Side-chain replacements in a minibinder against a DUF2336 domain-containing protein

The site on this DUF2336 domain-containing protein poses a problem of fitting nonpolar surfaces together. Its helices present aliphatic and aromatic side chains bordered by charged and polar groups, and a 64-residue minibinder has to cover the former with two helices while leaving the latter paired or in water. Computation, not measurement, supplies every structure here and every verdict on whether binding rises, falls or holds.

Target sequence: MTQTDKIKQVSAEILTLCESPNTALQAIHKIIGAGGAGELSWQVVYQRVMADQDVQGAYYLATFAQKIDDLPFDARPLIDMVMAHGDDALKNALLDKLPKQAKEQLSKSDAK

Starting binder sequence: MSERKKRIIRILERMIERFEKWAEKLKREIEESEEVDEELAEEVAMLQFILRMLRIFKEFFESQ

Folding the sequences together gives this model.
């Protein structure tokens, strides 16, 4: 099997998996990793969200980190941005997606 | 630019095209609905962010 054949196979898998955002994210993670720059690629997105103070983007990246284990950024600054600057609907949506332990840590920080 | 990098860029372009079509289909479903569908609107917003990510990824690979 040639490298071209493997790339074609991954492309076909992506097209099949694009029926939901969750399966699409897994496929995207695979393809940029196959390109050899997956870690740096995610970090570019992270840095742009932080630099632009993109609260909506911060929400999405934080929720993606719940779905994909090995994302190369810390979700805590993203969560803090949403909780500090997001509207109530966005903050509640984030809290609904966070695990109990993360919510407990946020409550402790807010007590200060 | 390496042949592997060119192939990854082409795959990202196809994904962008597919997700643009997907988002447009959902937008039409929202417009044809008589009632607001908050879940569908959220899905469209997430797809738009994923498209923005894909374009950033493509730009990054092109700059390498």
């Amino acid at each position: 099997m040639t490298q071209t054949d493997k790339i074609k196979q991954v492309s076909a898998e992506i097209l099949t998996l694009c029926e939901s955002p969750n399966t699409a994210l897994q496929a995207i993670h695979k393809i940029i990793g196959a390109g050899g720059a997956g870690e740096l690629s995610w970090q570019v997105v992270y840095q742009r969200v932080m630099a632009d103070q993109d609260v909506q983007g911060a929400y999405y990246l934080a929720t993606f980190a719940q779905k994909i284990d090995d994302l190369p950024f810390d979700a805590r600054p993203l969560i803090d941005m949403v909780m500090a600057h997001g509207d109530d609907a966005l903050k509640n949506a984030l809290l609904d997606k966070l695990p109990k332990q993360a919510k407990e840590q946020l409550s402790k920080s807010d007590a200060k | 630019m390496s042949e592997r990098k060119k192939r990854i860029i082409r795959i990202l372009e196809r994904m962008i095209e597919r997700f643009e079509k997907w988002a447009e289909k959902l937008k039409r479903e929202i417009e044809e609905s008589e009632e607001v569908d908050e879940e569908l609107a959220e899905e469209v917003a997430m797809l738009q962010f994923i498209l923005r990510m894909l374009r950033i990824f493509k730009e990054f690979f092109e700059s390498q």

Each mutant is built on the current lead, initially the starting binder, and compared with it. Replacements always refer to the binder.

1. It would seem that L54F/F60Y leaves predicted affinity for the target far lower. In helix 2 of the current lead, L54 rests against target I28, and F60 against target L40, S41 and V44. The mutant cannot be placed reliably on the target, so its contacts are unknown. Crowding by the larger side chains is plausible, but neither replacement can be singled out.

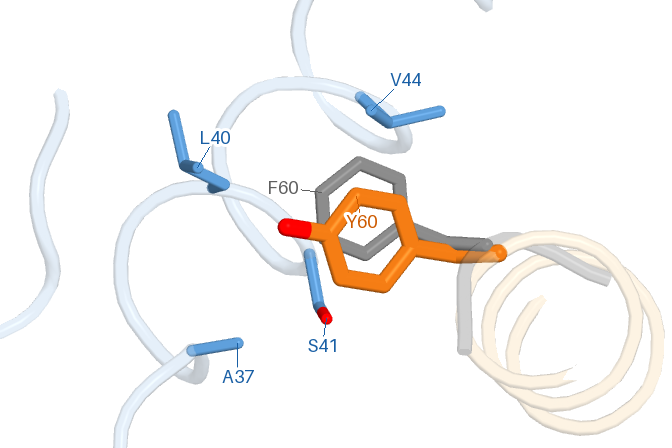
F60Y beside target A37, L40, S41 and V44, with the old side chain gray, the new one orange and target residues blue. The close-ups each come from a single predicted structure, whose polar contacts are dashed; the text counts only contacts that most of the models share.

2. Swapped into the current lead, F60V boosts predicted binding. Valine reaches the same target residues as phenylalanine, L40, S41 and V44, while binder R7 loses contact with target I7. A compact aliphatic group may suit this patch better than a ring. The mutant becomes the current lead.

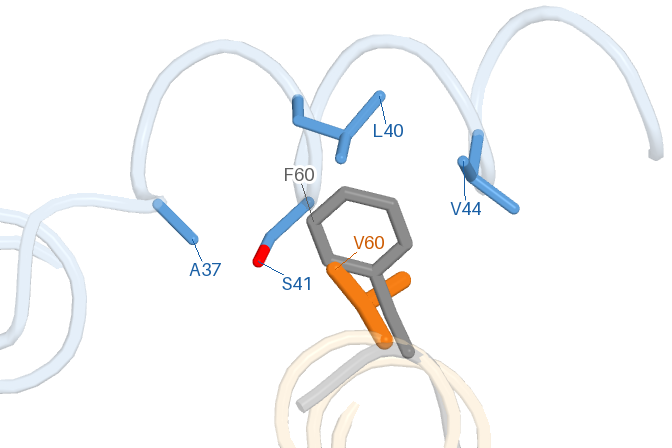
F60V with target A37, L40, S41 and V44.

3. Computationally, the binder carrying F57M binds comparably to the current lead. Both side chains extend from helix 2 to target I28, I32, S41, W42 and V45, suggesting that flexible, nonpolar methionine can fill the space of the ring. F57 stays.

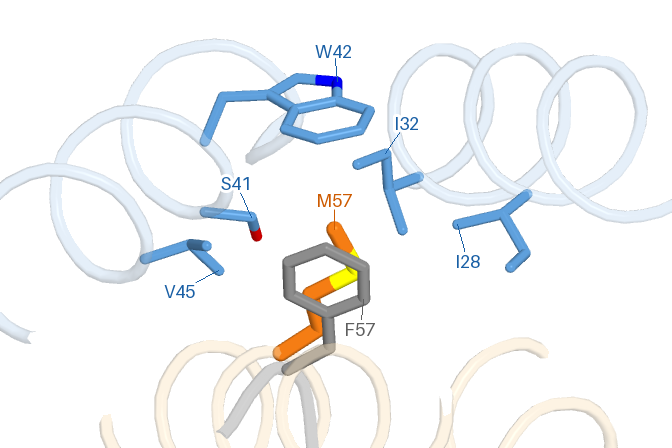
F57M among target I28, I32, S41, W42 and V45.

4. If W22R is engineered into this binder, the target is expected to find it a tighter partner. Tryptophan on helix 1 lies across target C18, E19, S20 and P21, whereas arginine hydrogen-bonds to the backbone of C18 and E19. Its guanidinium donors probably suit the carbonyls there, although new contacts of binder I11 with target I7 and binder L12 with target I28 may also help. W22R is carried forward with F60V.

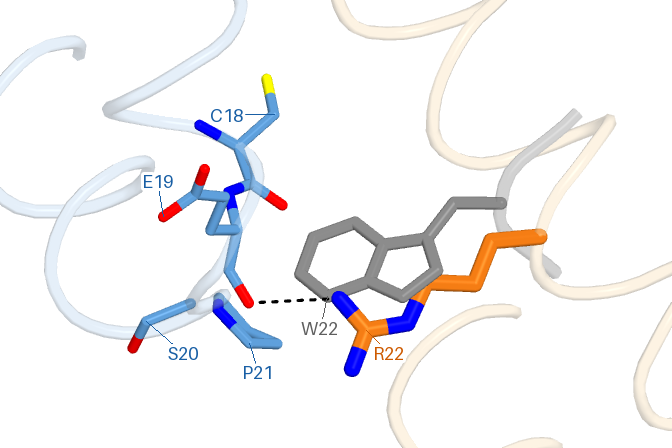
W22R beside target C18, E19, S20 and P21.

5. In the presence of R4A/I8V, modelled binding appears essentially unaffected. On helix 1, alanine gives up the hydrogen bonds of R4 to target T4 and the A34 backbone, and only grazes target I7. Valine keeps the contacts of isoleucine with target I7 and I31. Those hydrogen bonds seem dispensable, perhaps because water competes for them. Neither replacement is kept.

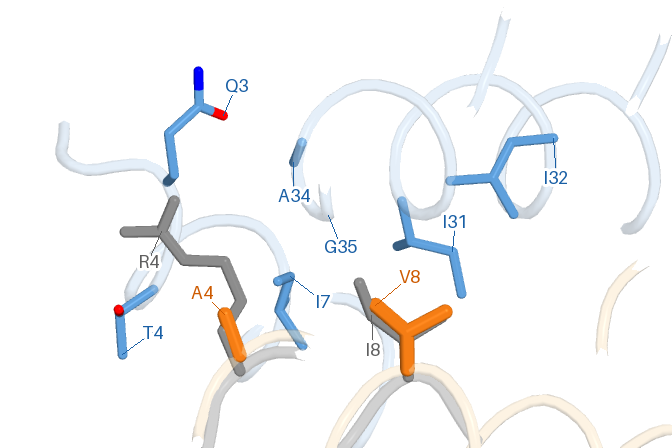
R4A/I8V with target Q3, T4, I7, I31, I32, A34 and G35.

6. Relative to the current lead, E3P makes an equivalent binder in the prediction. Neither residue has a lasting contact with the target, and proline is probably tolerated because it sits at the start of helix 1, where its missing amide hydrogen matters little. E3 stays.

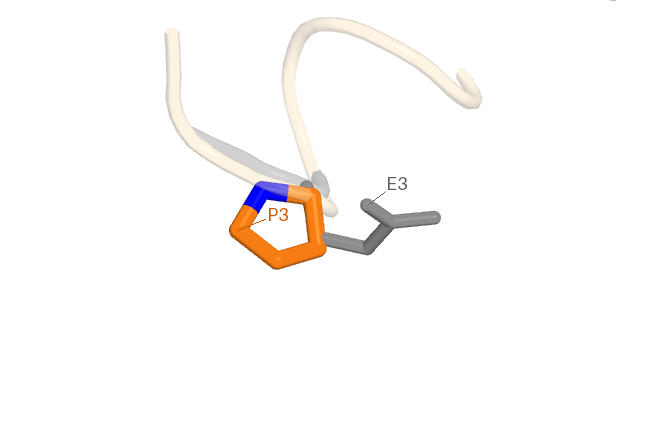
E3P, with no target residue near enough to draw.

7. It would seem that L12I leaves computed affinity about where it was. Either isomer meets target I28 from helix 1, preserving the nonpolar contact. Binder R4 loses its hydrogen bond to target A34, and binder R52 its salt bridge to target D52, at no evident cost. L12 stays.

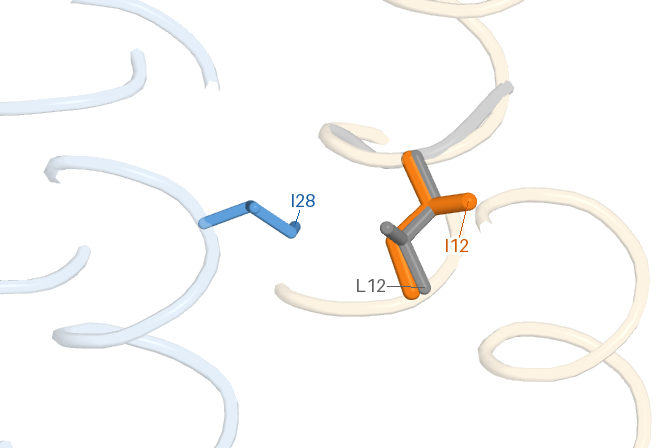
L12I next to target I28.

8. Swapped into the current lead, which now carries R22, F57M does not appreciably alter predicted binding. Methionine again matches the contacts of phenylalanine with target I28, I32, S41, W42 and V45, despite some shifts along binder helix 1. This pocket apparently does not require an aromatic ring. The replacement is not adopted.

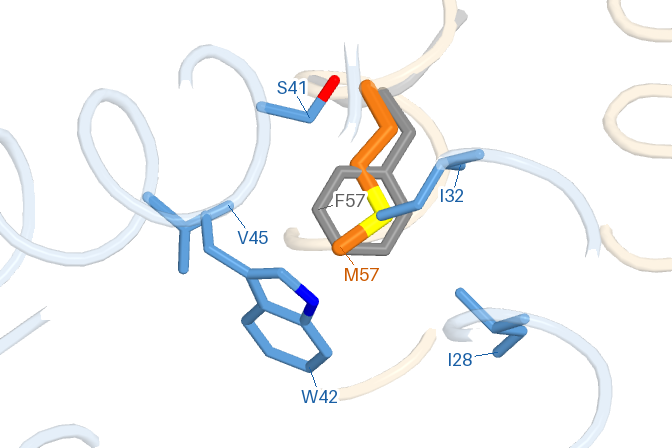
F57M surrounded by target I28, I32, S41, W42 and V45.

9. Computationally, the I50L/E59T mutant binds about as well as the current lead. On helix 2, position 50 trades target L25 and F64 for P21, and threonine forfeits the salt bridge from binder E59 to target R48. That ion pair seems inessential, though the two replacements could offset each other. Both are set aside.

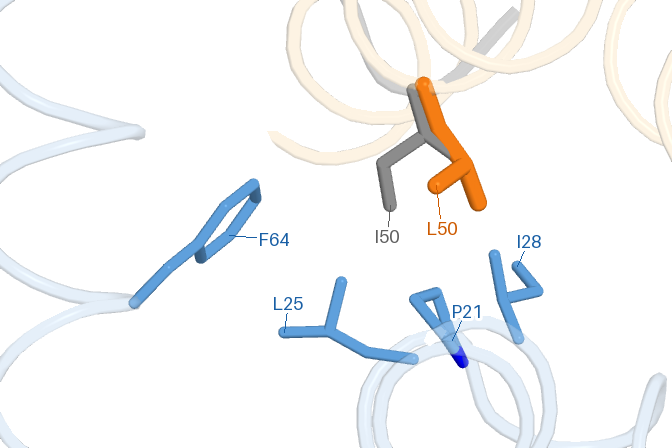
I50L with target P21, L25, I28 and F64.

10. With R7E engineered in, the target is predicted to find the binder an unchanged partner. Arginine on helix 1 sits near the like charge of target K8; glutamate instead contacts target I7 and hydrogen-bonds to S11. The contacts look more favorable and do not explain the lack of gain. R7 stays.

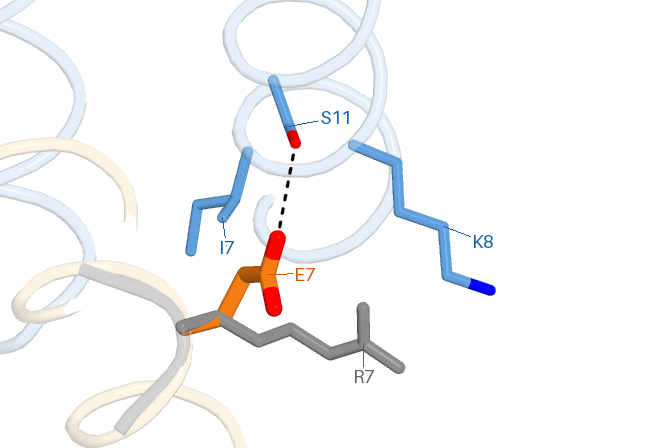
R7E near target I7, K8 and S11.

11. In the presence of F49L, predicted binding appears greatly diminished. Phenylalanine on helix 2 nestles among target V49, G57, Y60, L61 and F64, and leucine retains only G57 and Y60. The smaller side chain probably leaves a hydrophobic pocket underfilled. F49 is retained.

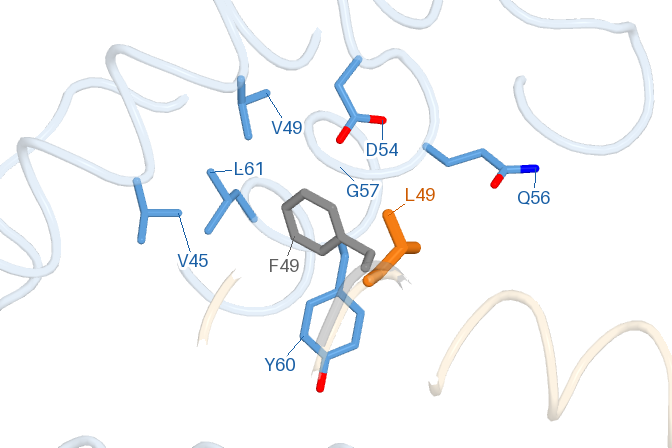
F49L with target V45, V49, D54, Q56, G57, Y60 and L61.

12. Relative to the current lead, A45F gives a binder of equivalent computed affinity. Alanine on helix 2 just brushes target Q56 and Y60, and phenylalanine lies more fully against both. Added contact at this rim evidently earns little, and A45 stays.

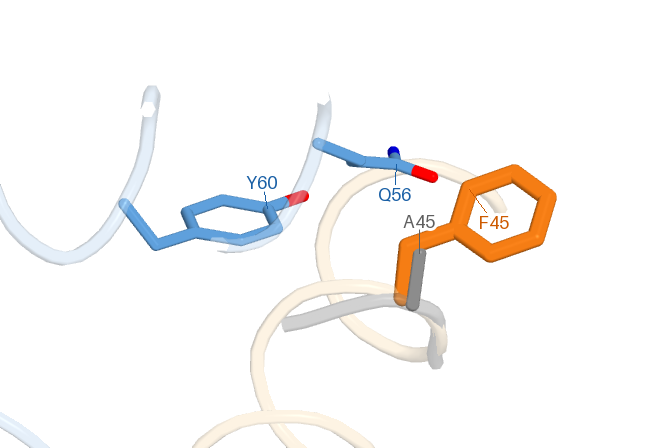
A45F beside target Q56 and Y60.

13. M46Y would seem to leave predicted affinity where it was. Tyrosine preserves this helix 2 position's contacts with target P21 and Y60, including the hydrogen bond from its backbone to Y60, and adds target N22 and F64. Contacts lost by binder I11 and L12 may cancel any benefit. M46 stays.

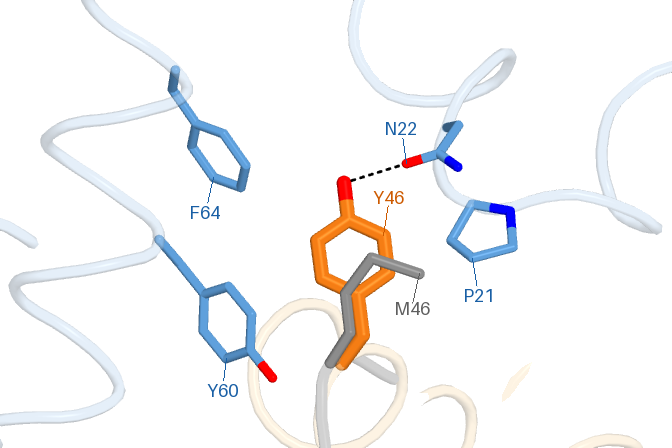
M46Y with target P21, N22, Y60 and F64.

14. Swapped into the current lead, R52Q/M53F severely impairs modelled binding. Before the change, R52 on helix 2 forms salt bridges with target D52 and D54, and M53 fits against target W42, V45 and F64. No dependable complex emerges for the mutant. Lost charge pairing, a rigid ring in a space suited to methionine, or both could be responsible. The pair is dropped.

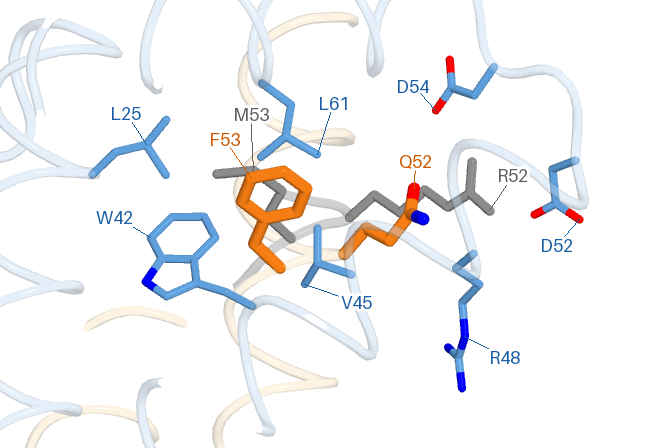
R52Q/M53F with target L25, W42, V45, R48, D52, D54 and L61.

15. Computationally, the binder carrying M15Q/M53E compares very unfavorably with the current lead. M15 on helix 1 ordinarily covers target I14, C18 and I28, and M53 covers target W42, V45 and F64; the mutant's position on the target is uncertain. Burying an amide and a carboxylate in these nonpolar patches would likely be costly, but their effects are not separated. Both methionines stay.

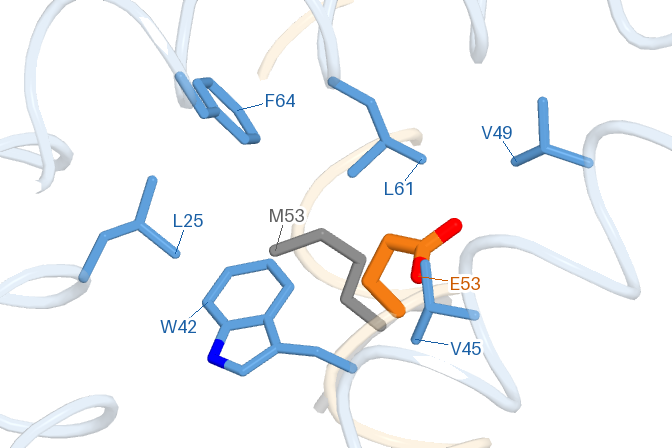
M53E laid onto the earlier design's pose, with target L25, W42, V45, V49, L61 and F64.

16. If Q64L is built into this binder, the target is expected to find it much the same partner. Whether glutamine or leucine, this terminal loop residue only skims target A37 and L40, so the added hydrophobic surface probably goes unburied. Q64 stays.

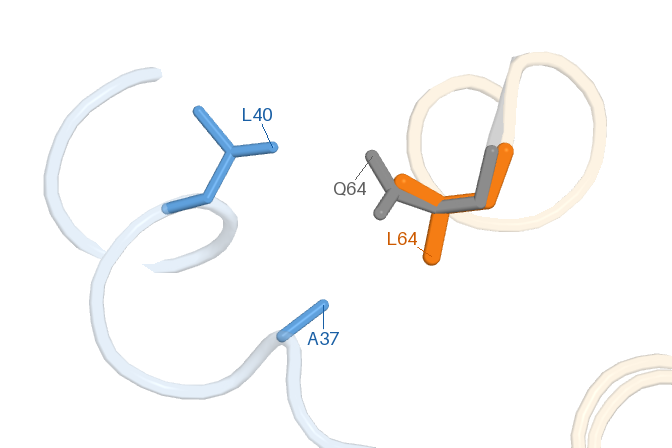
Q64L near target A37 and L40.

17. With F49W present, computed binding appears sharply reduced. Tryptophan keeps target G57, Y60 and L61, adds V45 and hydrogen-bonds to D54, but loses target V49 and F64. Leucine loses those same residues, which suggests that the pocket selects for the shape of phenylalanine and that a new hydrogen bond cannot compensate. F49 stays.

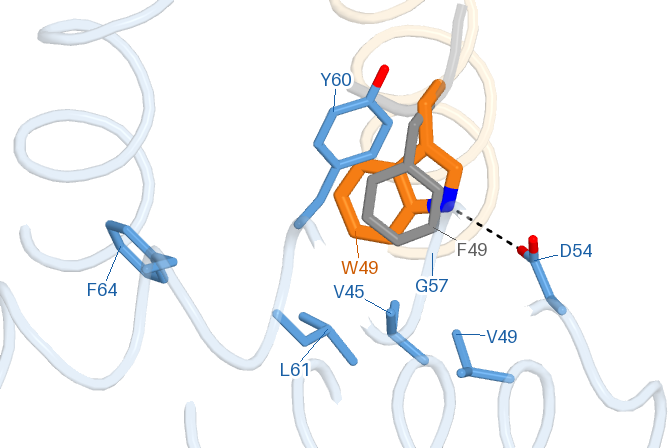
F49W among target V45, V49, D54, G57, Y60, L61 and F64.

18. Relative to the current lead, F57H makes a far poorer binder in the prediction. Histidine still meets target I32, S41 and W42 and gains a hydrogen bond to S41, but no longer reaches I28 or V45. Since methionine keeps both and is tolerated, nonpolar reach across the pocket is the likely requirement. F57 is retained.

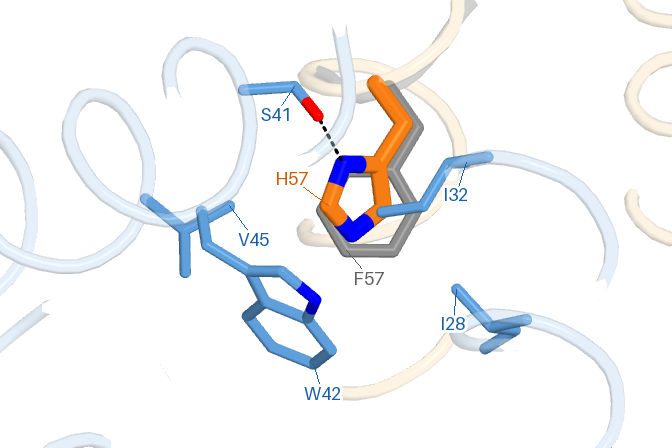
F57H with target I28, I32, S41, W42 and V45.

19. It would seem that I8V/F19L leaves predicted affinity higher. On helix 1, valine keeps target I7 but loses I31, while leucine holds the contacts of phenylalanine with target C18 and A24. Binder L12 moves from target I28 to I31 and binder M15 gains target A24, so the helix may settle more snugly. I8V brings no gain alongside R4A, which hints at F19L, but neither is tested alone. Both are carried forward.

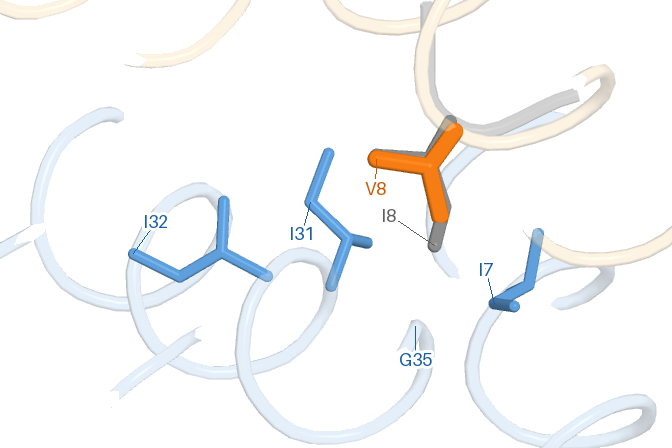
I8V with target I7, I31, I32 and G35.

The best design overall is mutant 19, which carries I8V/F19L/W22R/F60V. Its interface is modelled with confidence, and it is predicted to bind far better than the starting binder.

Final binder sequence: MSERKKRVIRILERMIERLEKRAEKLKREIEESEEVDEELAEEVAMLQFILRMLRIFKEVFESQ

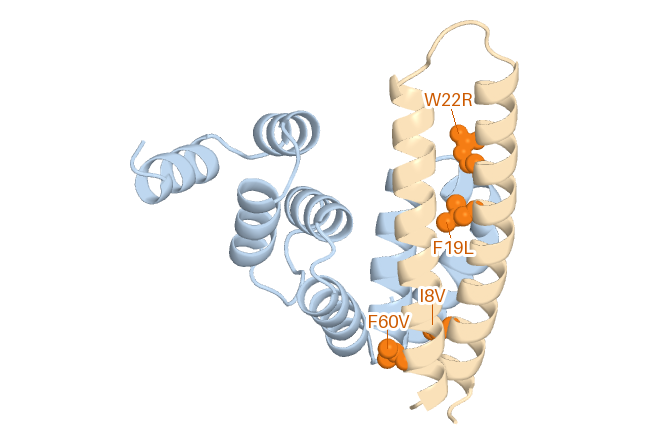
The whole final complex, with the target pale blue, the binder pale orange and side chains that differ from the start as orange spheres.

The predictions favor a closely fitted hydrophobic face on binder helix 2. Position 49 does best with phenylalanine, which reaches target V49 and F64, and position 57 with phenylalanine or methionine, which span from target I28 to V45. Binder M15, R52, M53 and L54 are reasonable to preserve, although the evidence comes only from paired replacements. Around this core, the predictions favor compact valine at binder position 60, arginine at 22 to hydrogen-bond with the target backbone at E19, and the smaller nonpolar pair V8 and L19.

They argue against leucine or tryptophan at binder position 49, histidine at 57, and the pairs L54F/F60Y, R52Q/M53F and M15Q/M53E. Extra bulk or hydrophobicity at binder positions 45, 46 and 64 brings no computed benefit. Within the target's hydrophobic pockets, the predictions favor keeping the nonpolar fit over trading part of it for a hydrogen bond.